# Fitting a nanobody to a DUF2294 domain

A surface rich in charged and polar groups poses a chemical problem: those groups interact well with water, and a binder must compensate for the water it displaces. The site on this target, a DUF2294 domain-containing protein from Solirubrobacterales, mixed such groups with small hydrophobic side chains across helices, strands and loops.

Target sequence: MRSAISQAIVRIHAEYYGKGATQAKTYVWDNLVVTVLRDVLTVAERTLIEVDRADTVRDVRAKFQFSLEPTFRAAVERLTGRRVHSFMSQVDPGNGCGVEVFVLEPLAQGNDDDGPAAA

Starting nanobody (VHH) sequence: QVQLVESGGGLVQAGGSLRLSCAASGFTFSDEDTYWYRQAPGKEREWVAAIDDEGGDKRYADSVKGRFTISRDNAKNTVYLQMNSLKPEDTAVYYCNVWAEDDNFWFESYWGQGTQVTVSA

In silico complex, binder last:
Amino acid sequence: MRSAISQAIVRIHAEYYGKGATQAKTYVWDNLVVTVLRDVLTVAERTLIEVDRADTVRDVRAKFQFSLEPTFRAAVERLTGRRVHSFMSQVDPGNGCGVEVFVLEPLAQGNDDDGPAAA
Amino acid sequence: QVQLVESGGGLVQAGGSLRLSCAASGFTFSDEDTYWYRQAPGKEREWVAAIDDEGGDKRYADSVKGRFTISRDNAKNTVYLQMNSLKPEDTAVYYCNVWAEDDNFWFESYWGQGTQVTVSA
């Protein structure tokens, strides 16, 4: 499940930005799913950072992540079998890292922590 | 370490066939989806085909549907691309690709060195 989520998130980044992350790591704790992404910036975005326009990169990424929220939710819901209650996303332009955070709704039958701990 | 080694490329006339192989090591091959990509001179690398970990779900780019067949043998840690009815447009370096977790659980992409396929008119 972790690697499938990482794969889906990386693919969404590649499809919509033309460049996916080069690494991803997914953590699953109860109803919390977090995917950390490395090397998420395009060449154009790195150029903007070099000319002191990191705020522009952060703002544009935030707007795209908001627009992509339904796509991210659908992928995680399909792979976990659980509904997503909240989605949060951030990019750190200075380090080229991103994070996707999904807070899942509790399992309908109350056995929501049955999944193995991470790794 | 994860390693992927492509083989089976070569020179073939239009209408001919080739079978590419990709031997995998250094990860649990049977757990991961596997992909073929190609890159023609002066063009971006493009996706060609995908196969899931069990081999039941196979997907193809529109440009190769009906001509190419992806398959895998998990006992041999190998993925194959059967290329039939080859066209000059299929001329490219062909790469196999996998995404897998490393020893630190980072999910990342691995590529082989590629194998050249040249289709003459």
């Amino acid at each position: 499940m972790r690697s499938a989520i990482s794969q889906a998130i990386v693919r969404i980044h590649a499809e919509y930005y033309g460049k996916g992350a080069t690494q991803a790591k997914t953590y699953v704790w109860d109803n919390l799913v977090v995917t950390v992404l490395r090397d998420v910036l395009t060449v154009a975005e790195r150029t903007l950072i070099e000319v002191d326009r990191a705020d522009t990169v952060r703002d544009v990424r935030a707007k795209f992540q908001f627009s992509l929220e339904p796509t991210f939710r659908a992928a995680v819901e399909r792979l976990t079998g659980r509904r997503v209650h909240s989605f949060m996303s951030q990019v750190d332009p200075g380090n080229g890292c991103g994070v996707e955070v999904f807070v899942l709704e509790p399992l309908a039958q109350g056995n929501d922590d049955d999944g193995p701990a991470a790794a | 370490q994860v390693q992927l080694v492509e083989s089976g490329g070569g020179l073939v006339q239009a209408g001919g066939s080739l079978r590419l192989s990709c031997a995998a090591s250094g990860f649990t091959f049977s757990d991961e989806d596997t992909y073929w990509y190609r890159q023609a001179p002066g063009k971006e690398r493009e996706w060609v085909a995908a196969i899931d970990d069990e081999g039941g779900d196979k997907r193809y780019a529109d440009s190769v549907k009906g001509r190419f067949t992806i398959s895998r043998d998990n006992a041999k840690n190998t993925v194959y691309l059967q290329m039939n009815s080859l066209k000059p447009e299929d001329t490219a370096v062909y790469y196999c690709n996998v995404w897998a977790e490393d020893d630190n659980f980072w999910f990342e992409s691995y590529w082989g060195q590629g194998t050249q396929v040249t289709v003459s008119a």

All structures and outcomes described here came from computation, and none was measured in the laboratory. Residues are numbered sequentially along each chain, without an antibody numbering scheme. Each design was made from, and compared with, the best one so far, called the working design.

## Design 1: p.Glu101Ser and p.Phe105Glu

Both edits lay in CDR3, the binder's third recognition loop. Glu101 formed a salt bridge with target Arg2 and rested against target Ser3, while Phe105 grazed target Arg2, Ala24 and Lys25.

The pair came out behind in the prediction and was dropped. No reliable binding arrangement emerged. Losing the salt bridge or the aromatic ring could have contributed, but the two effects could not be separated.

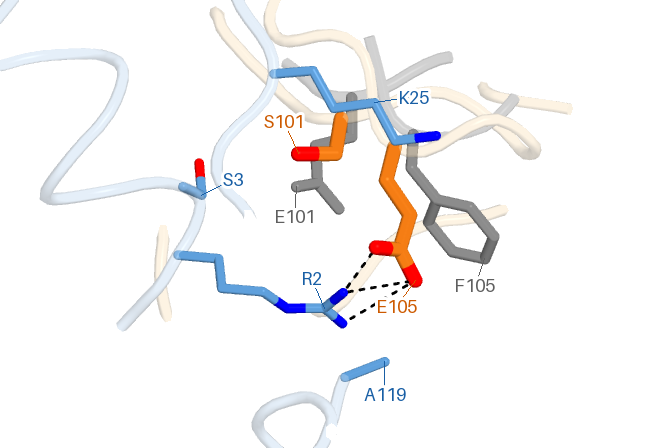
Binder edits p.Glu101Ser and p.Phe105Glu are shown with target Arg2, Ser3 and Lys25, with old side chains in gray, new ones in orange and target residues in blue. Here and below, any dashes link polar atoms that lie close in one sampled model; the text follows the consensus of the predictions, so the two can differ.

## Design 2: p.Gly55Asp

Aspartate replaced Gly55, a CDR2 residue with no lasting contact with the target.

Predicted binding was weaker, so the starting sequence remained the working design. The variant could not be placed with confidence, and contacts did not explain why. The loop may have needed a backbone shape that glycine adopts more easily.

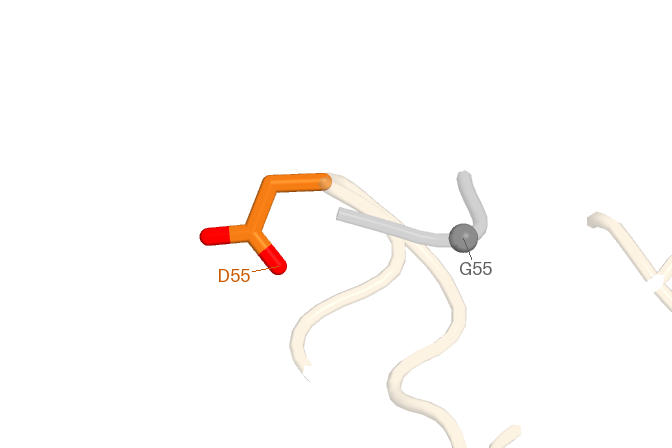
Binder edit p.Gly55Asp is laid onto the earlier design's pose, with no target residue near enough to draw.

## Design 3: p.Asp33Leu

In CDR1, Asp33 only brushed Gln7 and Arg11 on the target helix. Leucine offered similar branching without the charge.

This design was predicted to bind better and became the working design. Leu33 packed against both residues, probably using the methylene groups beneath their polar tips. The binder also shifted: its Tyr35 met target Ala14, its Trp47 met target Glu15, and its Asp57 formed a salt bridge with target Arg11, while its Glu101 stopped packing against target Ser3. The gain may have reflected this whole rearrangement.

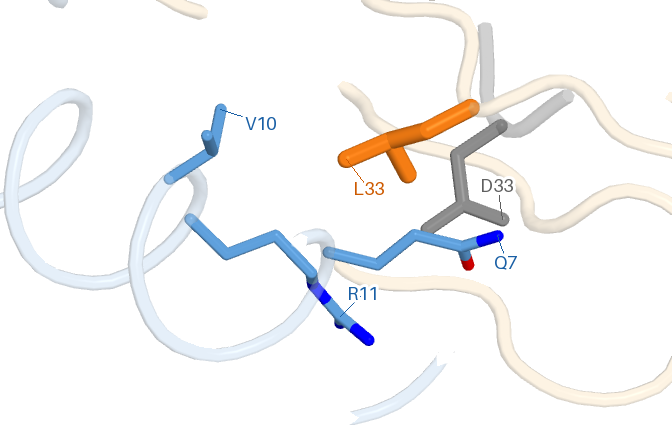
Binder edit p.Asp33Leu is shown with target Gln7, Val10 and Arg11, with the old binder laid onto the new pose.

## Design 4: p.Phe107Tyr

Phe107 in CDR3 lay against target Ser6, Gln7, Val10 and Ala24, and its backbone hydrogen-bonded to that of Ala24. The edit added a hydroxyl to its ring.

The change was predicted to be harmful and was discarded. No dependable model of the complex resulted. A plausible reading is that the site had little room for a longer side chain with a polar tip.

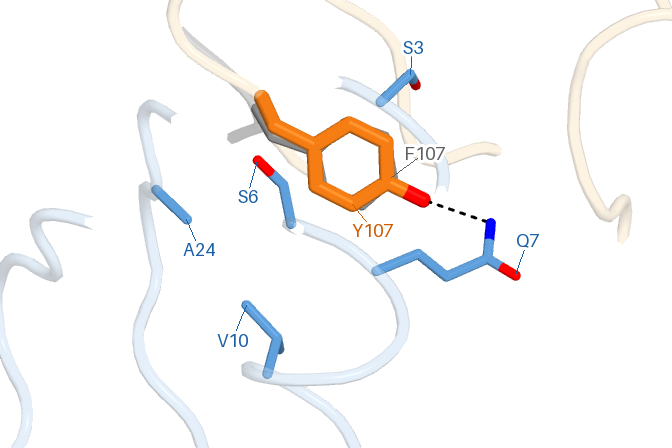
Binder edit p.Phe107Tyr is shown among target Ser3, Ser6, Gln7, Val10 and Ala24.

## Design 5: p.Ser109Glu

Glutamate replaced Ser109 in CDR3, which sat against target Thr22 and shared a main-chain hydrogen bond with it.

The design came out far behind in the prediction and was set aside. Its position on the target was uncertain. A long, charged side chain may have been hard to accommodate where the backbones approached so closely.

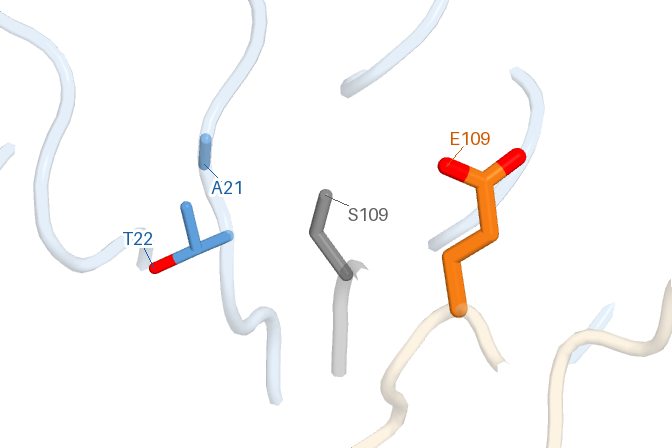
Binder edit p.Ser109Glu appears beside target Ala21 and Thr22.

## Design 6: p.Ser109Gly

This edit removed the side chain from the same binder serine that lay against target Thr22.

The variant was predicted to bind worse, and serine stayed. Gly109 kept the backbone hydrogen bond but lost the packing. Together with the glutamate result, this suggested that a small side chain suited the position better than a long one or none.

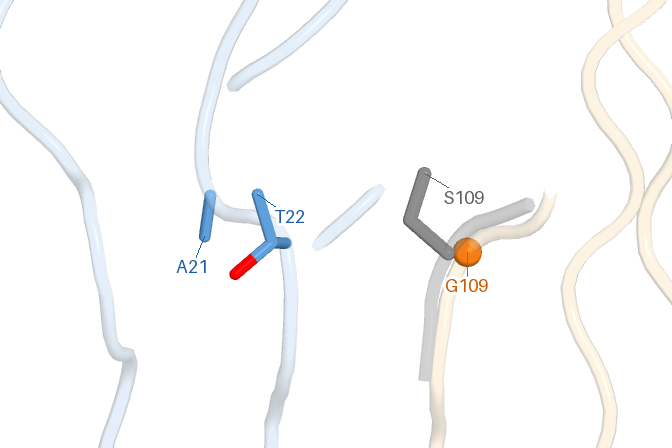
Binder edit p.Ser109Gly appears beside target Ala21 and Thr22.

## Design 7: p.Phe105Ile

In the working design, Phe105 of CDR3 leaned on target Arg2. Isoleucine kept the position hydrophobic but removed the ring.

Predicted binding was far weaker, and the edit was rejected. No convincing pose was found. A flat ring may have suited the arginine better, or isoleucine's branching next to the backbone may have disturbed the loop.

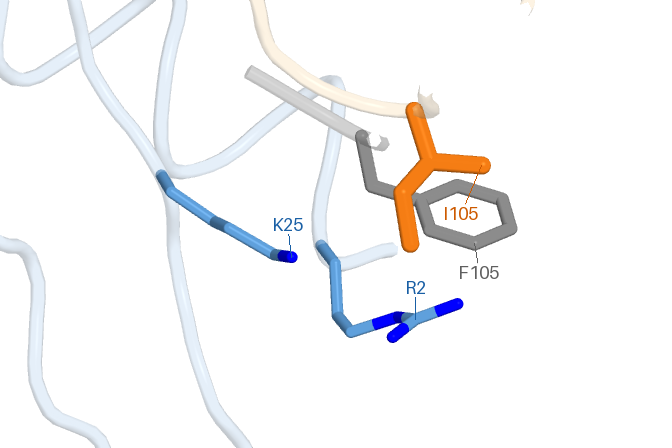
Binder edit p.Phe105Ile is drawn with target Arg2 and Lys25.

## Design 8: p.Phe107Leu

Leucine replaced binder Phe107, whose ring contacted target Ser6, Gln7, Val10 and Ala24.

The edit was predicted to be helpful and joined Leu33 in the working design. Leu107 kept the backbone bond to target Ala24 and the packing, except against Val10. Elsewhere, binder Asp52 gained a salt bridge with target Arg11. With leucine ahead of phenylalanine and tyrosine behind it, the site seemed to prefer a compact hydrophobic group.

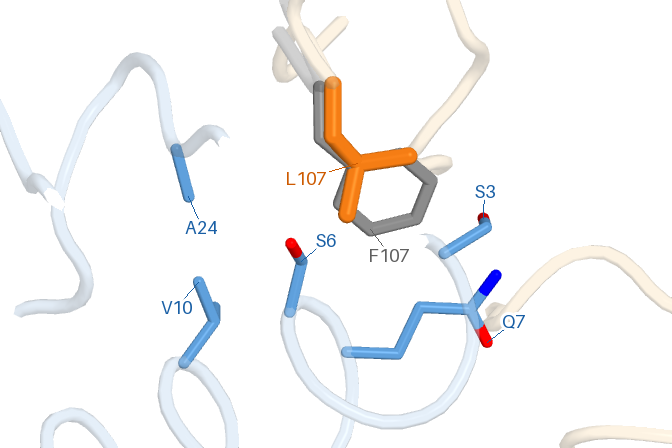
Binder edit p.Phe107Leu is shown among target Ser3, Ser6, Gln7, Val10 and Ala24.

## Design 9: p.Asp52Glu

Asp52 in CDR2, now paired with target Arg11, was lengthened by a methylene group with its charge unchanged.

This design came out ahead in the prediction, and Glu52 was carried forward. Yet the glutamate only skimmed target Gln7 and Arg11, and binder Asp57 lost its own salt bridge to that arginine. These contacts did not account for the improvement.

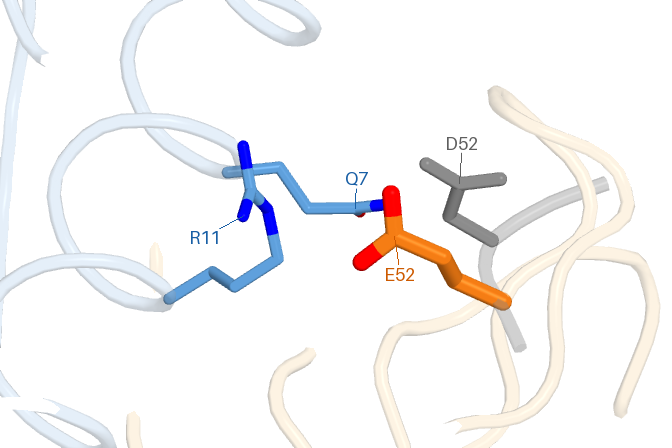
Binder edit p.Asp52Glu is drawn with target Gln7 and Arg11.

## Design 10: p.Arg59Gly and p.Phe105Ile

Arg59 in CDR2 packed against target Arg11 and Glu15, forming a salt bridge with the glutamate while close to the arginine's like charge. Binder Phe105 now made only slight contact with target Ala24 and Lys25.

The combination was predicted to bind far worse, and neither edit was kept. The complex could not be modelled confidently. Because p.Phe105Ile had already fared very poorly alone, this design said little about Arg59.

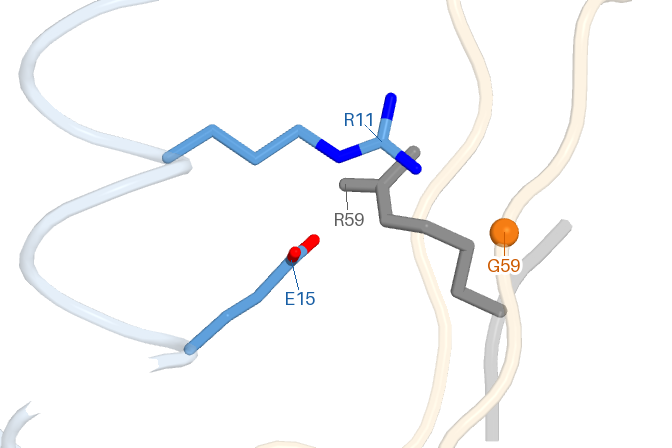
Binder edit p.Arg59Gly is shown with target Arg11 and Glu15.

## Design 11: p.Phe105Gly

Glycine removed the entire side chain of binder Phe105, which lightly touched target Ala24 and Lys25.

The edit was predicted to be very harmful, so phenylalanine remained. Gly105 made the same faint contacts, but two others present in the working design disappeared: binder Glu101's hydrogen bond to target Ser3 and binder Leu107's packing against target Val10. Since neither isoleucine nor glycine could substitute, the ring perhaps helped to shape CDR3.

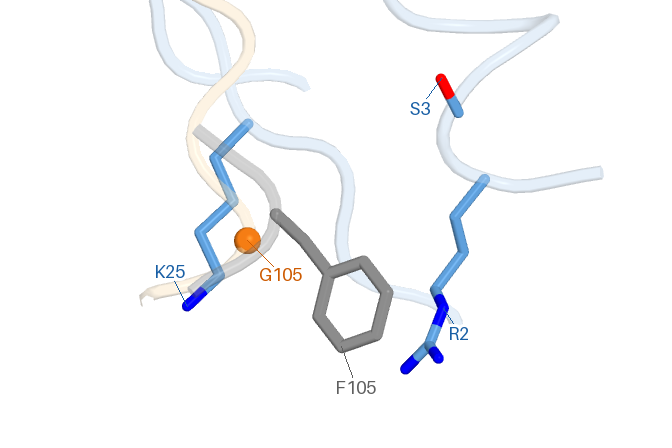
Binder edit p.Phe105Gly appears with target Arg2, Ser3 and Lys25.

## Design 12: p.Leu33Met

Binder Leu33, nestled against target Gln7 and Arg11, became the longer, unbranched methionine.

Predicted binding was much weaker, and leucine was retained. Met33 packed against target Arg11 and made a backbone hydrogen bond to Gln7, but no longer packed against it. Binder Glu44 and Trp47 gained hydrogen bonds to the target backbone at Val43 and Gly18, respectively. However, binder Tyr35 lost its hold on target Glu15, as did binder Leu107 on target Val10. Leucine's shape probably seated the helix better, which the new bonds did not offset.

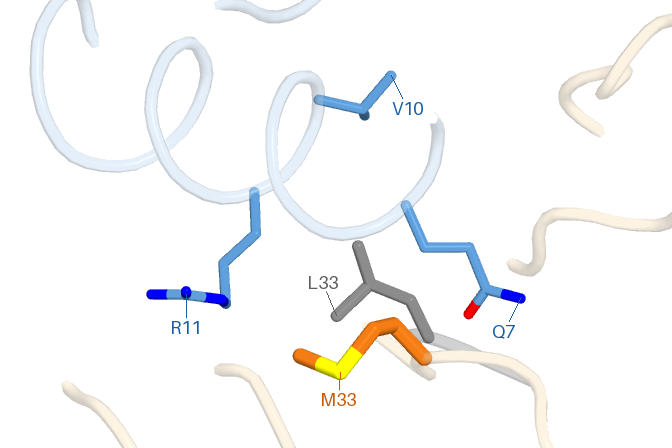
Binder edit p.Leu33Met is shown with target Gln7, Val10 and Arg11.

## Design 13: p.Glu52Tyr

A neutral aromatic residue replaced binder Glu52, which was only just in contact with target Gln7 and Arg11.

The variant came out behind in the prediction and was dropped. Tyr52 packed against target Arg11 and hydrogen-bonded to it, but binder Tyr35, Arg59 and Leu107 lost packing against target Glu15, Arg11 and Val10, respectively. The ring may have displaced its neighbours, and it removed a negative charge near the arginine.

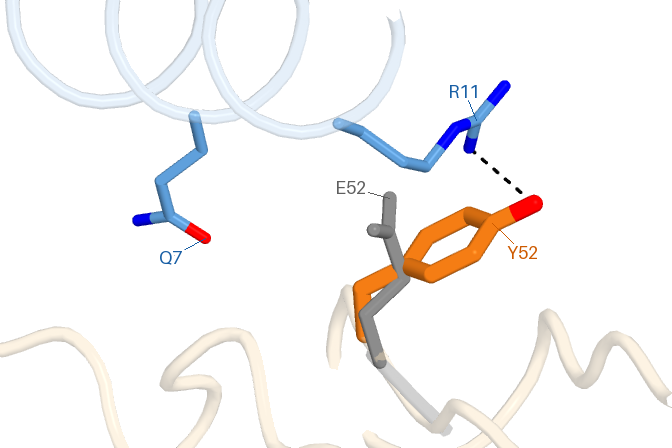
Binder edit p.Glu52Tyr is drawn with target Gln7 and Arg11.

## Design 14: p.Arg59Tyr

Tyrosine replaced binder Arg59, which lay alongside target Arg11 and formed a salt bridge with target Glu15.

The design was predicted to bind far worse, so arginine stayed. No trustworthy pose emerged. Pairing with the glutamate was probably worth more than relief from the nearby like charge, although the ring's bulk could also have interfered.

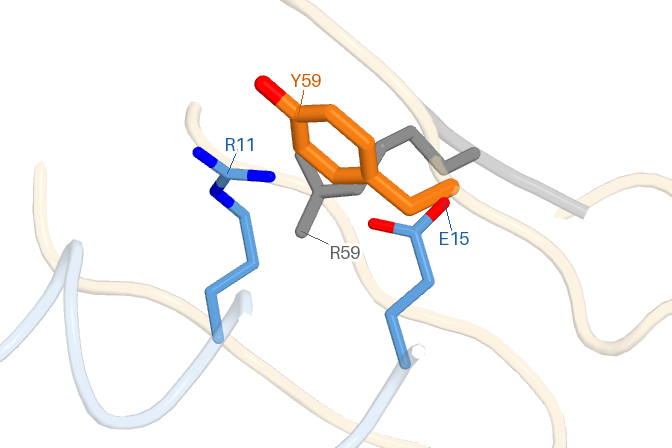
Binder edit p.Arg59Tyr appears with target Arg11 and Glu15.

## Design 15: p.Trp106His

Trp106 in CDR3 spread across Gln23, Ala24, Lys25, Val36 and Arg38 on the target's strands. Histidine supplied a smaller, more polar ring.

Predicted binding was far weaker, and tryptophan was kept. His106 packed only against target Lys25, and binder Leu33 lost its packing against target Arg11. The broad indole seemed necessary to span neighbouring strands.

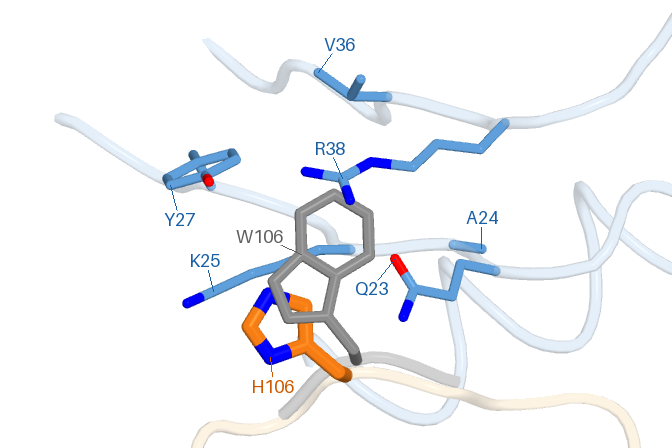
Binder edit p.Trp106His is shown with target Gln23, Ala24, Lys25, Tyr27, Val36 and Arg38.

## Design 16: p.Ala50Tyr

Ala50 in CDR2, which scarcely reached target Glu15, was enlarged to tyrosine.

This design came out far behind in the prediction and was discarded. Its binding geometry was unresolved. There may have been no space for a ring between the binder and the helix.

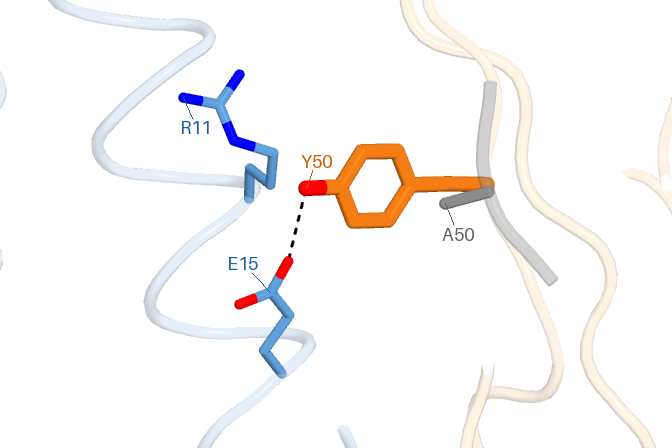
Binder edit p.Ala50Tyr is drawn with target Arg11 and Glu15.

## Design 17: p.Glu32Asn and p.Trp99Tyr

Glu32 in CDR1 grazed target Gln7, while Trp99 in CDR3 rested on target Val10, Ala21, Thr22 and Gln23.

Together the edits were predicted to be helpful, and both were kept. Asn32 remained at the fringe of target Gln7. Tyr99 packed only against target Val10 but gained a hydrogen bond to the backbone of target Ala21. Binder Glu101 lost its bond to target Ser3, and binder Leu107 its packing against target Val10, so those contacts appeared dispensable. The new bond or the removed charge could have helped, but neither edit was tested alone.

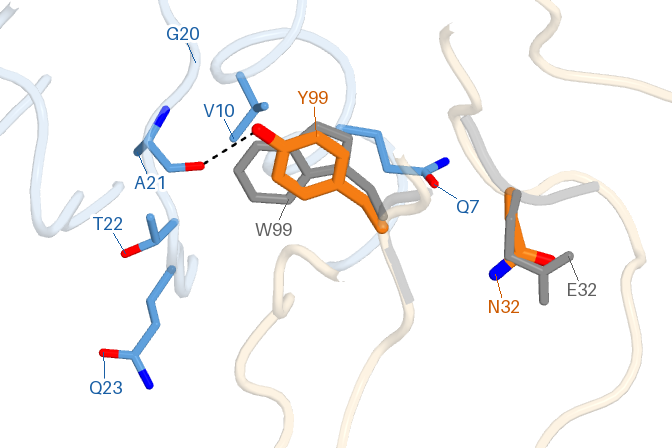
Binder edits p.Glu32Asn and p.Trp99Tyr are shown with target Gln7, Val10, Gly20, Ala21, Thr22 and Gln23.

## The final design

Design 17 was the best overall, carrying p.Glu32Asn, p.Asp33Leu, p.Asp52Glu, p.Trp99Tyr and p.Phe107Leu. It was predicted to bind far better than the starting nanobody, and its interface was modelled with confidence.

Final sequence: QVQLVESGGGLVQAGGSLRLSCAASGFTFSDNLTYWYRQAPGKEREWVAAIEDEGGDKRYADSVKGRFTISRDNAKNTVYLQMNSLKPEDTAVYYCNVYAEDDNFWLESYWGQGTQVTVSA

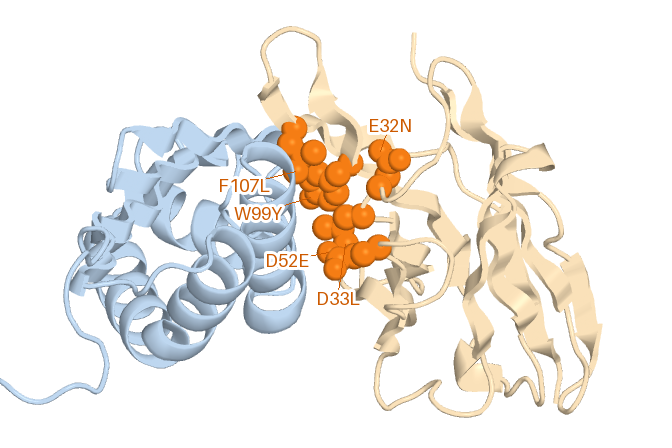
The whole final complex is shown with the target in pale blue, the binder in pale orange and the side chains that differ from the start as orange spheres.

## What this target wanted from a binder

Along the target's strands, the predictions favored a CDR3 that combined backbone hydrogen bonds with well-sized side chains: a broad tryptophan at 106, a compact leucine at 107 and a small serine at 109. They also favored phenylalanine at 105 despite its sparse contacts. Binder Tyr99, Asn104 and Glu108 added hydrogen bonds to target Ala21, Lys25 and Gln23, respectively, though their separate contributions were untested.

Along the helix, the predictions favored a branched hydrophobic leucine at binder position 33, glutamate at 52 and arginine at 59. In the final model, the latter two formed salt bridges with target Arg11 and Glu15, respectively, while binder Tyr35 and Trp47 also packed against Glu15.

The predictions argued against tyrosine at binder positions 50, 52, 59 and 107, acidic residues at 55 and 109, methionine at 33, and smaller side chains at 105, 106 and 109. Even on this polar site, they appeared to reward a close fit in shape as well as complementary charge.